# Tuning an antibody Fv, round by round

The target is the large polyvalent protein associated domain-containing protein.

Target sequence, possibly a single domain: MWKNLKIENVGAIERCVAEFQIWAHNILPYGKMKIKIYESQEGKFYGYTDIRIIRKFDDSPEGAVGHGKTIEEALMDTVNHFMQIANEDYPAYEYPNGLPEEKIVYSDYSDF

Starting heavy chain (HC) and light chain (LC), each numbered sequentially: VH: EVKLQESGPSLVKPSQTLSLTCSVTGDSITSQSWSWIRQFPGNRLEYMGFVHLSGGAFYNPSLKSRISITRDTSKNQYYLDLNSVTTEDTAVYYCANRRGDYWGQGTTVTVSS VL: DIELTQSPATLSVTPGNSVSISCRASQSLSAGGFTNFLFWYQQKSHESPRLLIKYASMLASGIPSRFSGSGSGTDFTLSINSVETEDLAVYFCQQSYKKLYTFGGGTKLEIK

In silico complex, binder last:
């Protein structure tokens, strides 16, 4: 099985096992984002968002990363981590219309 | 698996600088943000600050003139410097990732003459 | 700073019974009414804190299902169903709503 593959000069293999569209019109400038879930060779699940948030701290883009023992746990952890990052810099009481469009960066298809 | 280990002196004299190191294995220090937390006698926990994955830092305002948190990406370590310590700084000092999944074992620092 | 008030300060319980620990925040820890930035930690004697509950209700990795979290806004509860002797510890709530994380004063759970 792929989890037991050992390939010279390859440090790790992860399989993309799910992709979700997350609809949140009041928060996201274009109404949605994508989350891909990967499974490691050890059987743990990791989620990544297709968007990154430009942080007020230093203007650097920061993406959300979640993990879990199941696809669903990793998805929820990823969504919550995204909300954590967003809330730290762009809380709803200051940004009632959600994240400013200029404060997000999308991953290129080749990077995601 | 990510592991964190604090190191540094266990005894510091008043007015000196407390310097601690956290060594991180199992993950790159640039992949996430890393915290210092201390626990006073009587169990009260205080969040001291963090170094962001980009290298910048955030400090607890109550410590802001005395604290510095830095990192060395080549050694995969991050550091706490706390200036002008008093006996009130006697505590167990922990390093942890900011998300709270991984903690060091803690190191006891006593400030005494 | 966001103040977290835990009650009770000390609990004593016979193994097999259930307990609840309260954490009250000085302001809402909710982002948009769906993510609650409240975490629970367990600390056994001479050990570092151990993450139990993320985002008010998500069980952290490796934590037994007898632990659960609930609540929203300003009022949160950690529940331990059928307490076991190894649950002897101090329990802390922690908020991540602001960049400056703060902790509750702790609740000591005694087994007897």
């Amino acid at each position: 099985m792929w989890k037991n593959l050992k390939i010279e000069n390859v440090g790790a293999i992860e399989r993309c096992v799910a992709e979700f569209q997350i609809w949140a019109h009041n928060i996201l400038p274009y109404g949605k984002m994508k989350i891909k879930i990967y499974e490691s060779q050890e059987g743990k699940f990791y989620g990544y968002t297709d968007i990154r948030i430009i942080r007020k701290f230093d203007d650097s883009p920061e993406g959300a990363v979640g993990h879990g023992k199941t696809i669903e746990e990793a998805l929820m952890d990823t969504v919550n981590h995204f909300m954590q990052i967003a809330n730290e810099d762009y809380p709803a009481y200051e940004y009632p219309n959600g994240l400013p469009e200029e404060k997000i960066v999308y991953s290129d298809y080749s990077d995601f | 698996e990510v592991k964190l280990q604090e190191s540094g002196p266990s005894l510091v004299k008043p007015s000196q600088t407390l310097s601690l190191t956290c060594s991180v294995t199992g993950d790159s220090i640039t992949s996430q943000s890393w915290s210092w937390i201390r626990q006073f006698p009587g169990n009260r926990l205080e969040y001291m600050g963090f170094v962001h994955l980009s290298g910048g830092a955030f400090y607890n305002p109550s410590l802001k003139s005395r604290i510095s948190i830095t990192r060395d990406t080549s050694k995969n370590q991050y550091y706490l410097d706390l200036n002008s310590v008093t006996t009130e700084d006697t505590a167990v000092y922990y390093c942890a990732n900011r998300r709270g999944d991984y903690w060091g074992q803690g190191t006891t620092v006593t400030v005494s003459s | 700073d966001i103040e977290l008030t835990q009650s009770p300060a000390t609990l004593s319980v016979t193994p097999g019974n259930s307990v609840s620990i309260s954490c009250r925040a000085s302001q809402s820890l909710s982002a948009g009414g769906f993510t609650n930035f409240l975490f629970w930690y367990q600390q056994k004697s001479h050990e570092s804190p151990r993450l139990l509950i993320k985002y008010a209700s998500m069980l952290a990795s490796g934590i037994p299902s007898r632990f659960s979290g609930s609540g929203s806004g300003t009022d949160f509860t950690l529940s331990i169903n059928s307490v076991e002797t190894e649950d002897l510890a101090v329990y802390f709530c922690q908020q991540s709503y602001k960049k400056l994380y703060t902790f509750g004063g702790g609740t000591k759970l005694e087994i007897k």

All structures and changes in binding described here are computed predictions, not measurements.

## Round 1

Might the HC D101W and LC Y55D variant be expected to bind more poorly? Yes, much poorer binding is expected.

LC Asp55 keeps the tyrosine's packing against target Asn80 and adds a hydrogen bond, but sits near target Asp77, which probably repels it. HC Asp101 only grazes target His67, and tryptophan finds no lasting partner. The starting design remains the template, the best design so far, on which each round builds.

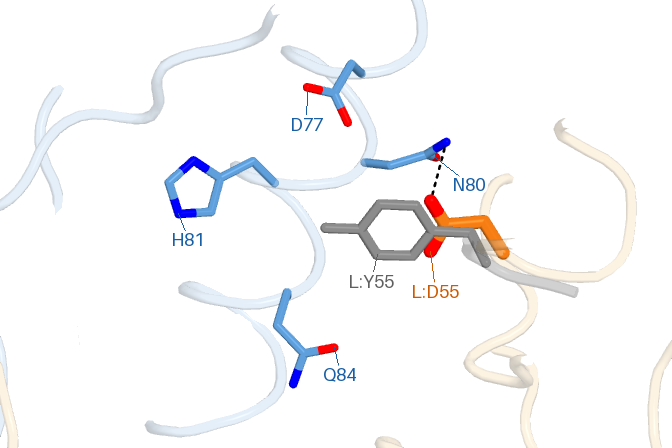
LC Y55D near target Asp77 and Asn80, with the old side chain gray, the new one orange and target residues blue. Here and below, any dashes link polar atoms that lie close in one sampled model; some don't hold up in repeat predictions, and the text doesn't count them.

## Round 2

Would HC L53P/F58A with LC L100P be a stronger or a weaker candidate for binding? Weaker, the prediction suggests.

HC Leu53 rests against target Glu62 and HC Phe58 against target Phe57. Neither replacement holds its contact, and proline may also constrain CDR-H2. LC position 100 has no steady partner before or after.

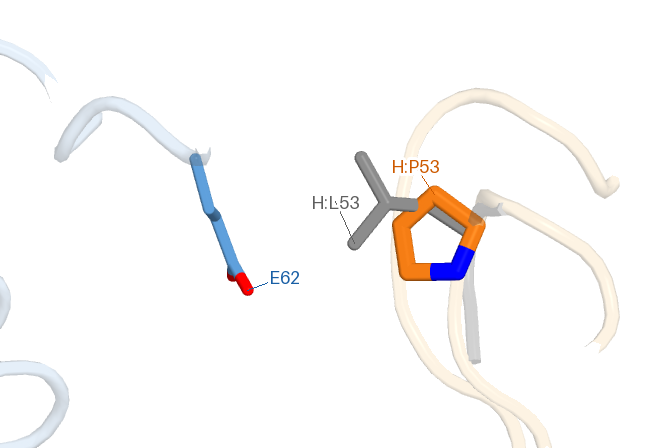
HC L53P beside target Glu62.

## Round 3

How does HC H52S with LC F34L/Y97F change affinity? It is predicted to lower it sharply.

The variant cannot be placed reliably, so only the template offers clues. There, HC His52 touches target Phe57 and hydrogen-bonds to Glu62, which serine may be too short to reach. LC Phe34 covers target Ile27 and Met83, and LC Tyr97 meets target Asn87.

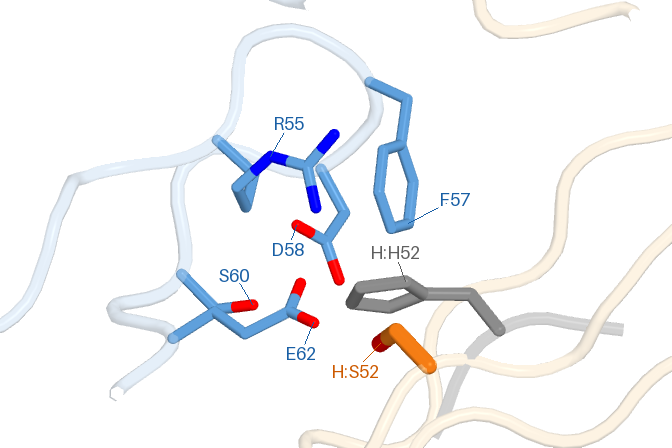
HC H52S among target Phe57, Asp58 and Glu62.

## Round 4

Might HC F58Y/R98K with LC Y55K bind more poorly? Yes, it is expected to bind far more poorly.

The template has HC Phe58 on target Phe57, HC Arg98 in a salt bridge with target Glu88, and LC Tyr55 on target Asn80. With no dependable structure for the variant, it is unclear which contact suffers.

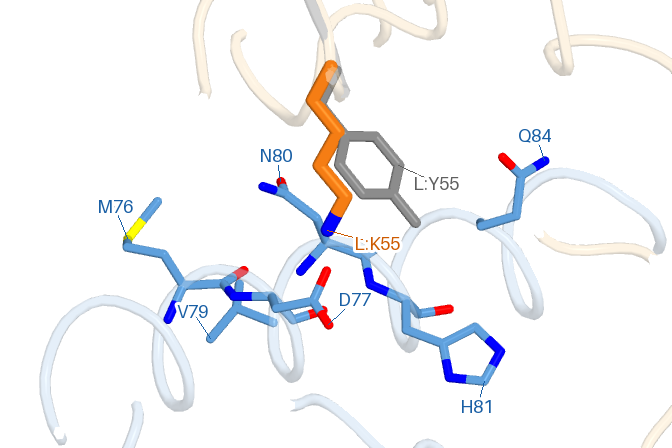
LC Y55K laid onto the template's pose, near target Asp77, Asn80 and Gln84.

## Round 5

Would HC F58I with LC F37P/Y101D be a stronger or a weaker candidate? Much weaker, as modelled.

LC Phe37 spans Met83, Gln84 and Asn87 on a target helix. Proline reaches only target Gln84, and the backbone hydrogen bond from LC Tyr97 to target Asn87 disappears. Losing the broad ring plausibly hurts. HC Ile58 still meets target Phe57, while LC Asp101 gives up a faint contact with target Glu88.

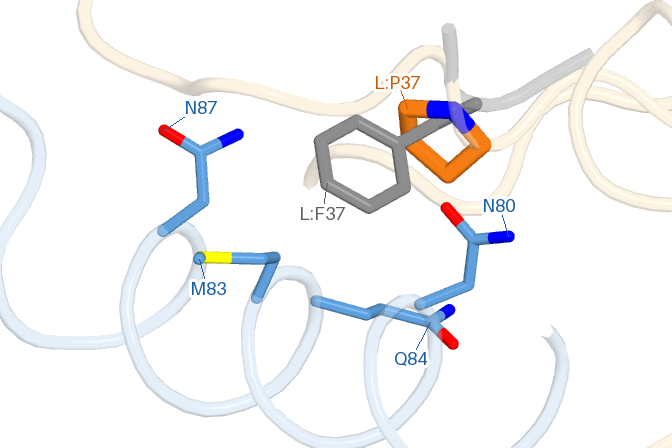
LC F37P facing target Met83, Gln84 and Asn87.

## Round 6

How does LC F37Y/S96N change affinity? A large drop is predicted.

In the template, both positions meet target Gln84, LC Phe37 by packing and LC Ser96 by hydrogen bonding. Enlarging both may crowd this spot, although the variant's placement is too uncertain to confirm that.

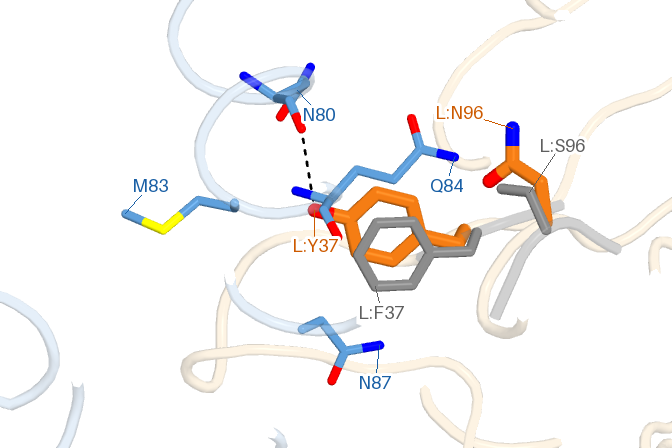
LC F37Y/S96N around target Gln84 and Asn87.

## Round 7

Might HC F58V with LC S96G bind more poorly? No; it is expected to bind better.

LC Gly96 loses serine's side-chain hydrogen bond to target Gln84 but keeps the backbone one, and LC Tyr55 now packs against that glutamine. Glycine may give its neighbours room to settle. HC Val58 lets go of target Phe57, and LC Phe34 of target Met83, so the contacts explain the gain poorly. Both mutations enter the template.

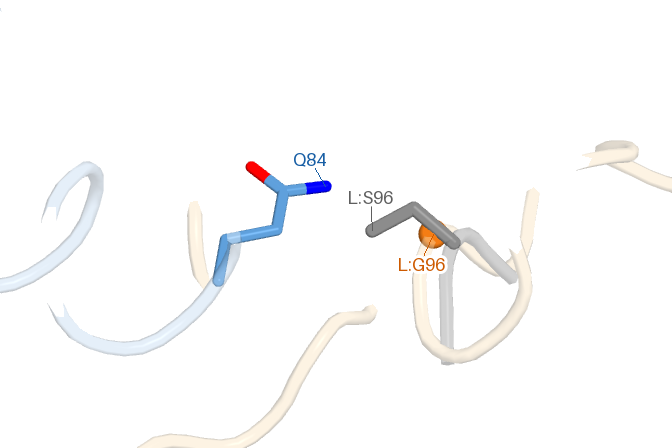
LC S96G beside target Gln84.

## Round 8

Would HC R99G with LC F37L/Y55P be a stronger or a weaker candidate? Far weaker, by prediction.

In the template, HC Arg99 forms a salt bridge with target Asp77, hydrogen-bonds to the target's Val65 backbone and lies against its His81. Glycine has no side chain for these jobs. The LC mutations also remove aromatic rings from the target helix. No trustworthy structure emerges to separate these losses.

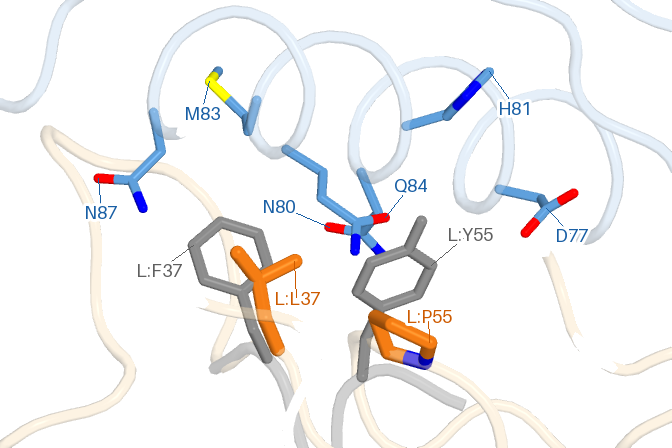
LC F37L/Y55P laid onto the template's pose, near target Asn80, Met83 and Gln84.

## Round 9

How does LC T35L/F39W/K54H change affinity? It is predicted to lower it.

LC Leu35 touches target Asn80 and Met83 but lacks threonine's hydrogen bond, and LC Trp39 packs more fully against target Gln84. Meanwhile, LC His54 loses the lysine's salt bridge to target Asp77. The added packing apparently cannot repay the lost polar contacts.

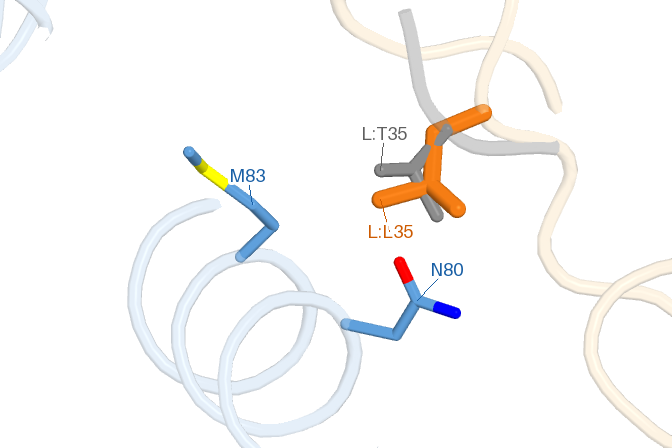
LC T35L against target Asn80 and Met83.

## Round 10

Might HC R99K with LC K54I bind more poorly? Yes, far poorer binding is expected.

Both original residues form salt bridges with target Asp77, and neither replacement does. HC Lys99 stays against target His81 but also loses the hydrogen bond to target Val65. Positive charge alone seems insufficient here, perhaps because lysine lacks arginine's reach and its fan of hydrogen-bond donors.

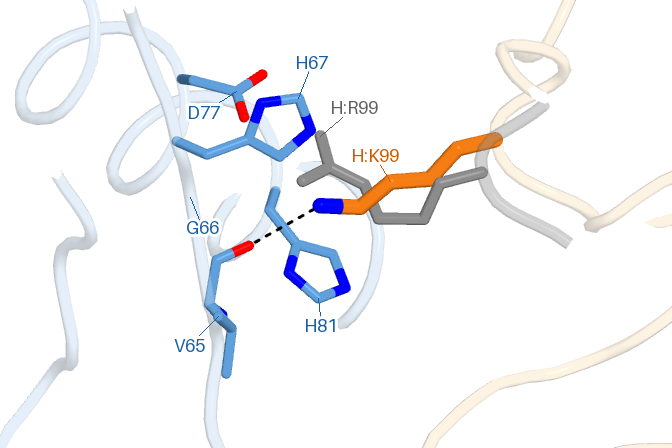
HC R99K near target Val65, Asp77 and His81.

## Round 11

Would LC A31Y/G32L be a stronger or a weaker candidate? Stronger, the prediction suggests.

LC Ala31 touches only target Asn87, whereas tyrosine also covers target Ile27, Met83 and Ala86. LC Gly32 has no steady partner, whereas leucine reaches target Ile27 and Ala92. The larger CDR-L1 side chains probably help by burying this mostly nonpolar patch. Both join the template.

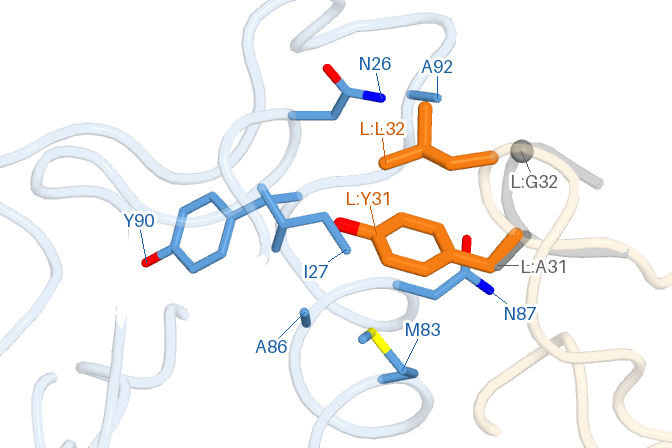
LC A31Y/G32L with target Ile27, Met83, Ala86, Asn87 and Ala92.

## Round 12

How does HC S54D with LC Y55F/K99D change affinity? It is expected to reduce it.

HC Asp54 trades a hydrogen bond with target Asp58 for packing against target Phe57. LC Phe55 still lies on the helix but has no hydroxyl to bond with target Gln84. LC Asp99 loses the salt bridge to target Asp89, and the bridge from HC Arg99 to target Asp77 also goes. Extra negative charge likely suits this acidic surface poorly.

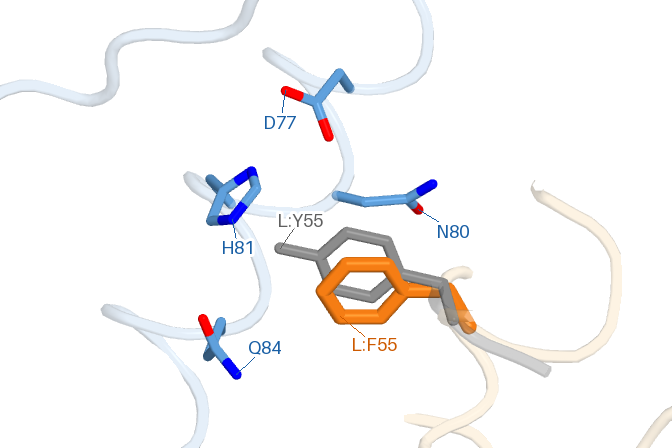
LC Y55F beside target Asn80, His81 and Gln84.

## Round 13

Might HC S54G with LC T35V/K98R bind more poorly? No; better binding is predicted.

HC Gly54 gives up serine's hydrogen bond to target Asp58, but HC His52 gains one there and also meets target Arg55, while HC Phe50 reaches target Phe57. Glycine's flexibility may let CDR-H2 fit more closely. LC Val35 keeps threonine's packing on target Asn80 and Met83 without its hydrogen bond, and LC Arg98 merely brushes target Glu88 and Tyr93. The three share the credit and pass into the template.

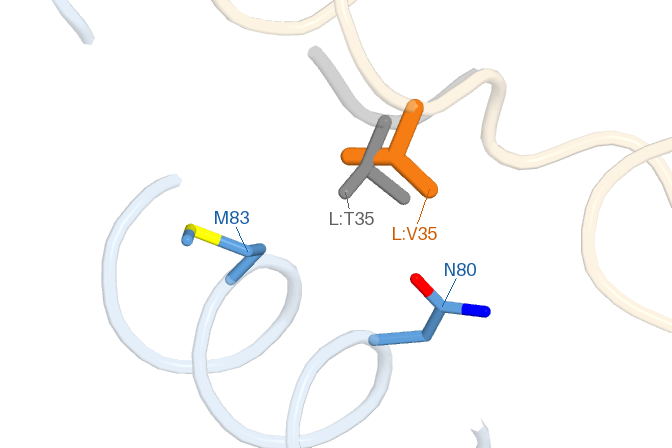
LC T35V against target Asn80 and Met83.

## Round 14

Would HC G56P with LC Y31W be a stronger or a weaker candidate? Weaker, as computed.

LC Trp31 adds contacts with target Ile27 and Ala86 and a hydrogen bond to target Asn87. However, HC Pro56 loses glycine's backbone hydrogen bond to target Asp58. Although HC Gly54 gains backbone bonds, HC His52 loses its hydrogen bond to target Glu62 and HC Leu53 its packing there. Disturbing CDR-H2 may outweigh whatever tryptophan adds.

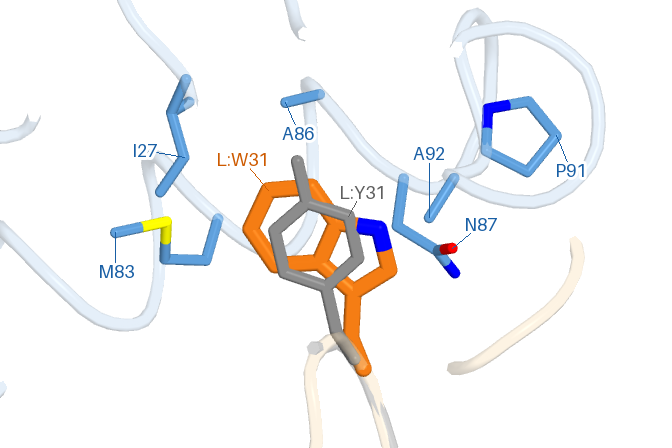
LC Y31W among target Ile27, Met83, Ala86 and Asn87.

## Round 15

How does HC G55N with LC L32R/V35Y change affinity? Predicted affinity falls steeply.

The binder shifts, and none of the new residues holds a contact. Gone are the packing of LC Leu32 on target Ile27, that of LC Val35 on target Asn80 and Met83, and the light touch of HC Gly55 on target Asp58. A charge at a nonpolar patch and a ring in valine's place could each disturb the fit.

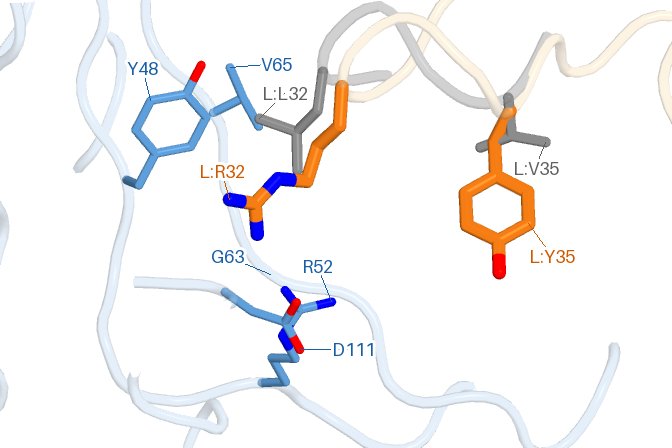
LC L32R/V35Y, with the template laid onto the variant's pose and target Tyr48, Arg52, Val65 and Asp111 drawn.

## Round 16

Might HC H52L/R99D bind more poorly? Yes, it is expected to bind much more poorly.

HC His52 hydrogen-bonds to target Asp58, Ser60 and Glu62, whereas nonpolar leucine retains only packing against target Phe57. HC Asp99 bonds to target His81 but faces target Asp77 with a like charge in place of a salt bridge. Both changes plausibly contribute, and the binder shifts position.

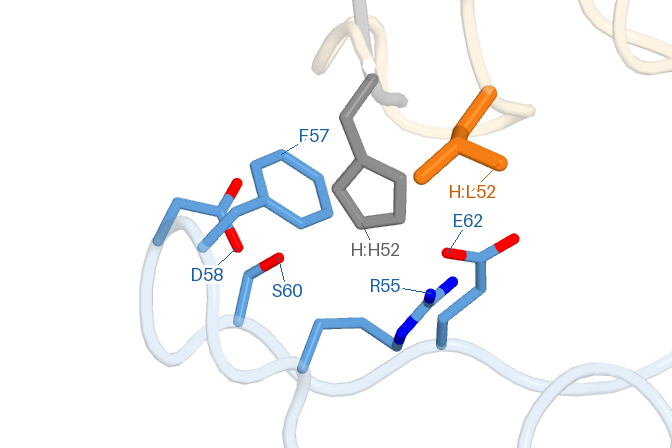
HC H52L among target Phe57, Asp58, Ser60 and Glu62.

## Round 17

Would LC V35T/K99I be a stronger or a weaker candidate? Neither; it is predicted to be about equivalent.

LC Thr35 keeps valine's packing and restores the hydrogen bond to target Asn80. LC Ile99 still touches target Phe57 but loses the lysine's contacts with target Glu88 and its salt bridge to target Asp89. These effects may be small or may cancel. The template is unchanged.

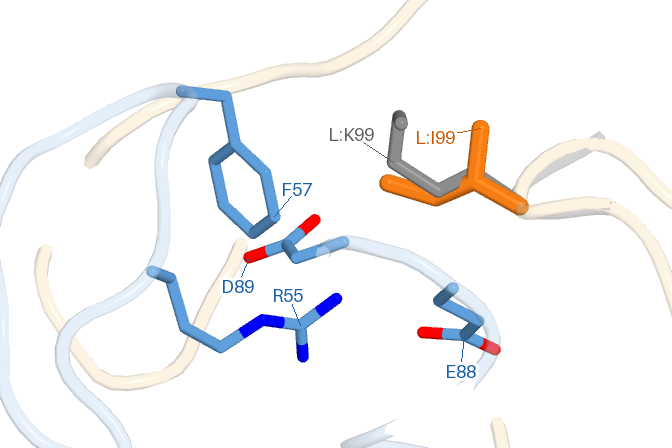
LC K99I near target Phe57, Glu88 and Asp89.

## Round 18

How does LC F37S/F39L/K54Q change affinity? It is predicted to lower it greatly.

LC Ser37 only skims target Gln84, where phenylalanine also covers target Met83 and Asn87. Neutral LC Gln54 cannot keep the salt bridge to target Asp77, and LC Leu39 loses a marginal contact with target Gln84. Removing both packing and charge pairing from one helix probably explains the drop.

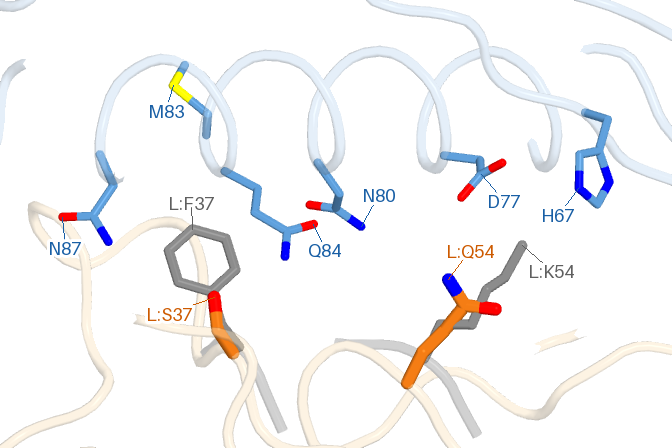
LC F37S/K54Q facing target Asp77, Met83, Gln84 and Asn87.

## What this target wants from a binder

The best design is the round 13 template, carrying HC S54G/F58V and LC A31Y/G32L/T35V/S96G/K98R. It is predicted to bind far better than the starting design.

Its sequence: VH: EVKLQESGPSLVKPSQTLSLTCSVTGDSITSQSWSWIRQFPGNRLEYMGFVHLGGGAVYNPSLKSRISITRDTSKNQYYLDLNSVTTEDTAVYYCANRRGDYWGQGTTVTVSS VL: DIELTQSPATLSVTPGNSVSISCRASQSLSYLGFVNFLFWYQQKSHESPRLLIKYASMLASGIPSRFSGSGSGTDFTLSINSVETEDLAVYFCQQGYRKLYTFGGGTKLEIK

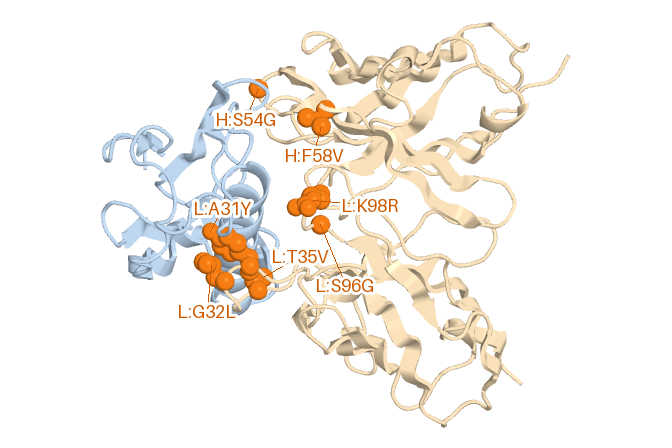
The whole final complex, with the target pale blue, the binder pale orange and side chains that differ from the start as orange spheres.

Because every round combines mutations, preferences at single positions are inferences. Along the target helix from Asp77 to Asn87, the predictions favor positive charge at one end and packing along the rest. HC Arg99 and LC Lys54 pair with target Asp77, while aromatic LC Phe37 and Tyr55 cover the helix face. Nearby, HC Arg98 pairs with target Glu88; the salt bridge from LC Lys99 appears more dispensable.

Larger, mostly nonpolar side chains, LC Tyr31 and Leu32, are favored around target Ile27 and Met83. Compact ones are favored at LC position 35 (valine or threonine) and LC position 96 (glycine). Against the target's Phe57 to Glu62 stretch, the predictions favor hydrogen-bonding HC His52, with glycines at HC positions 54 and 56.

The predictions disfavor acidic residues facing target Asp77, loss of its salt bridges, removal of the rings at LC positions 37 and 55, bulk at LC position 35 and prolines in CDR-H2. Even swaps that look conservative, such as HC R99K and LC F37Y, appear in variants expected to bind far more poorly.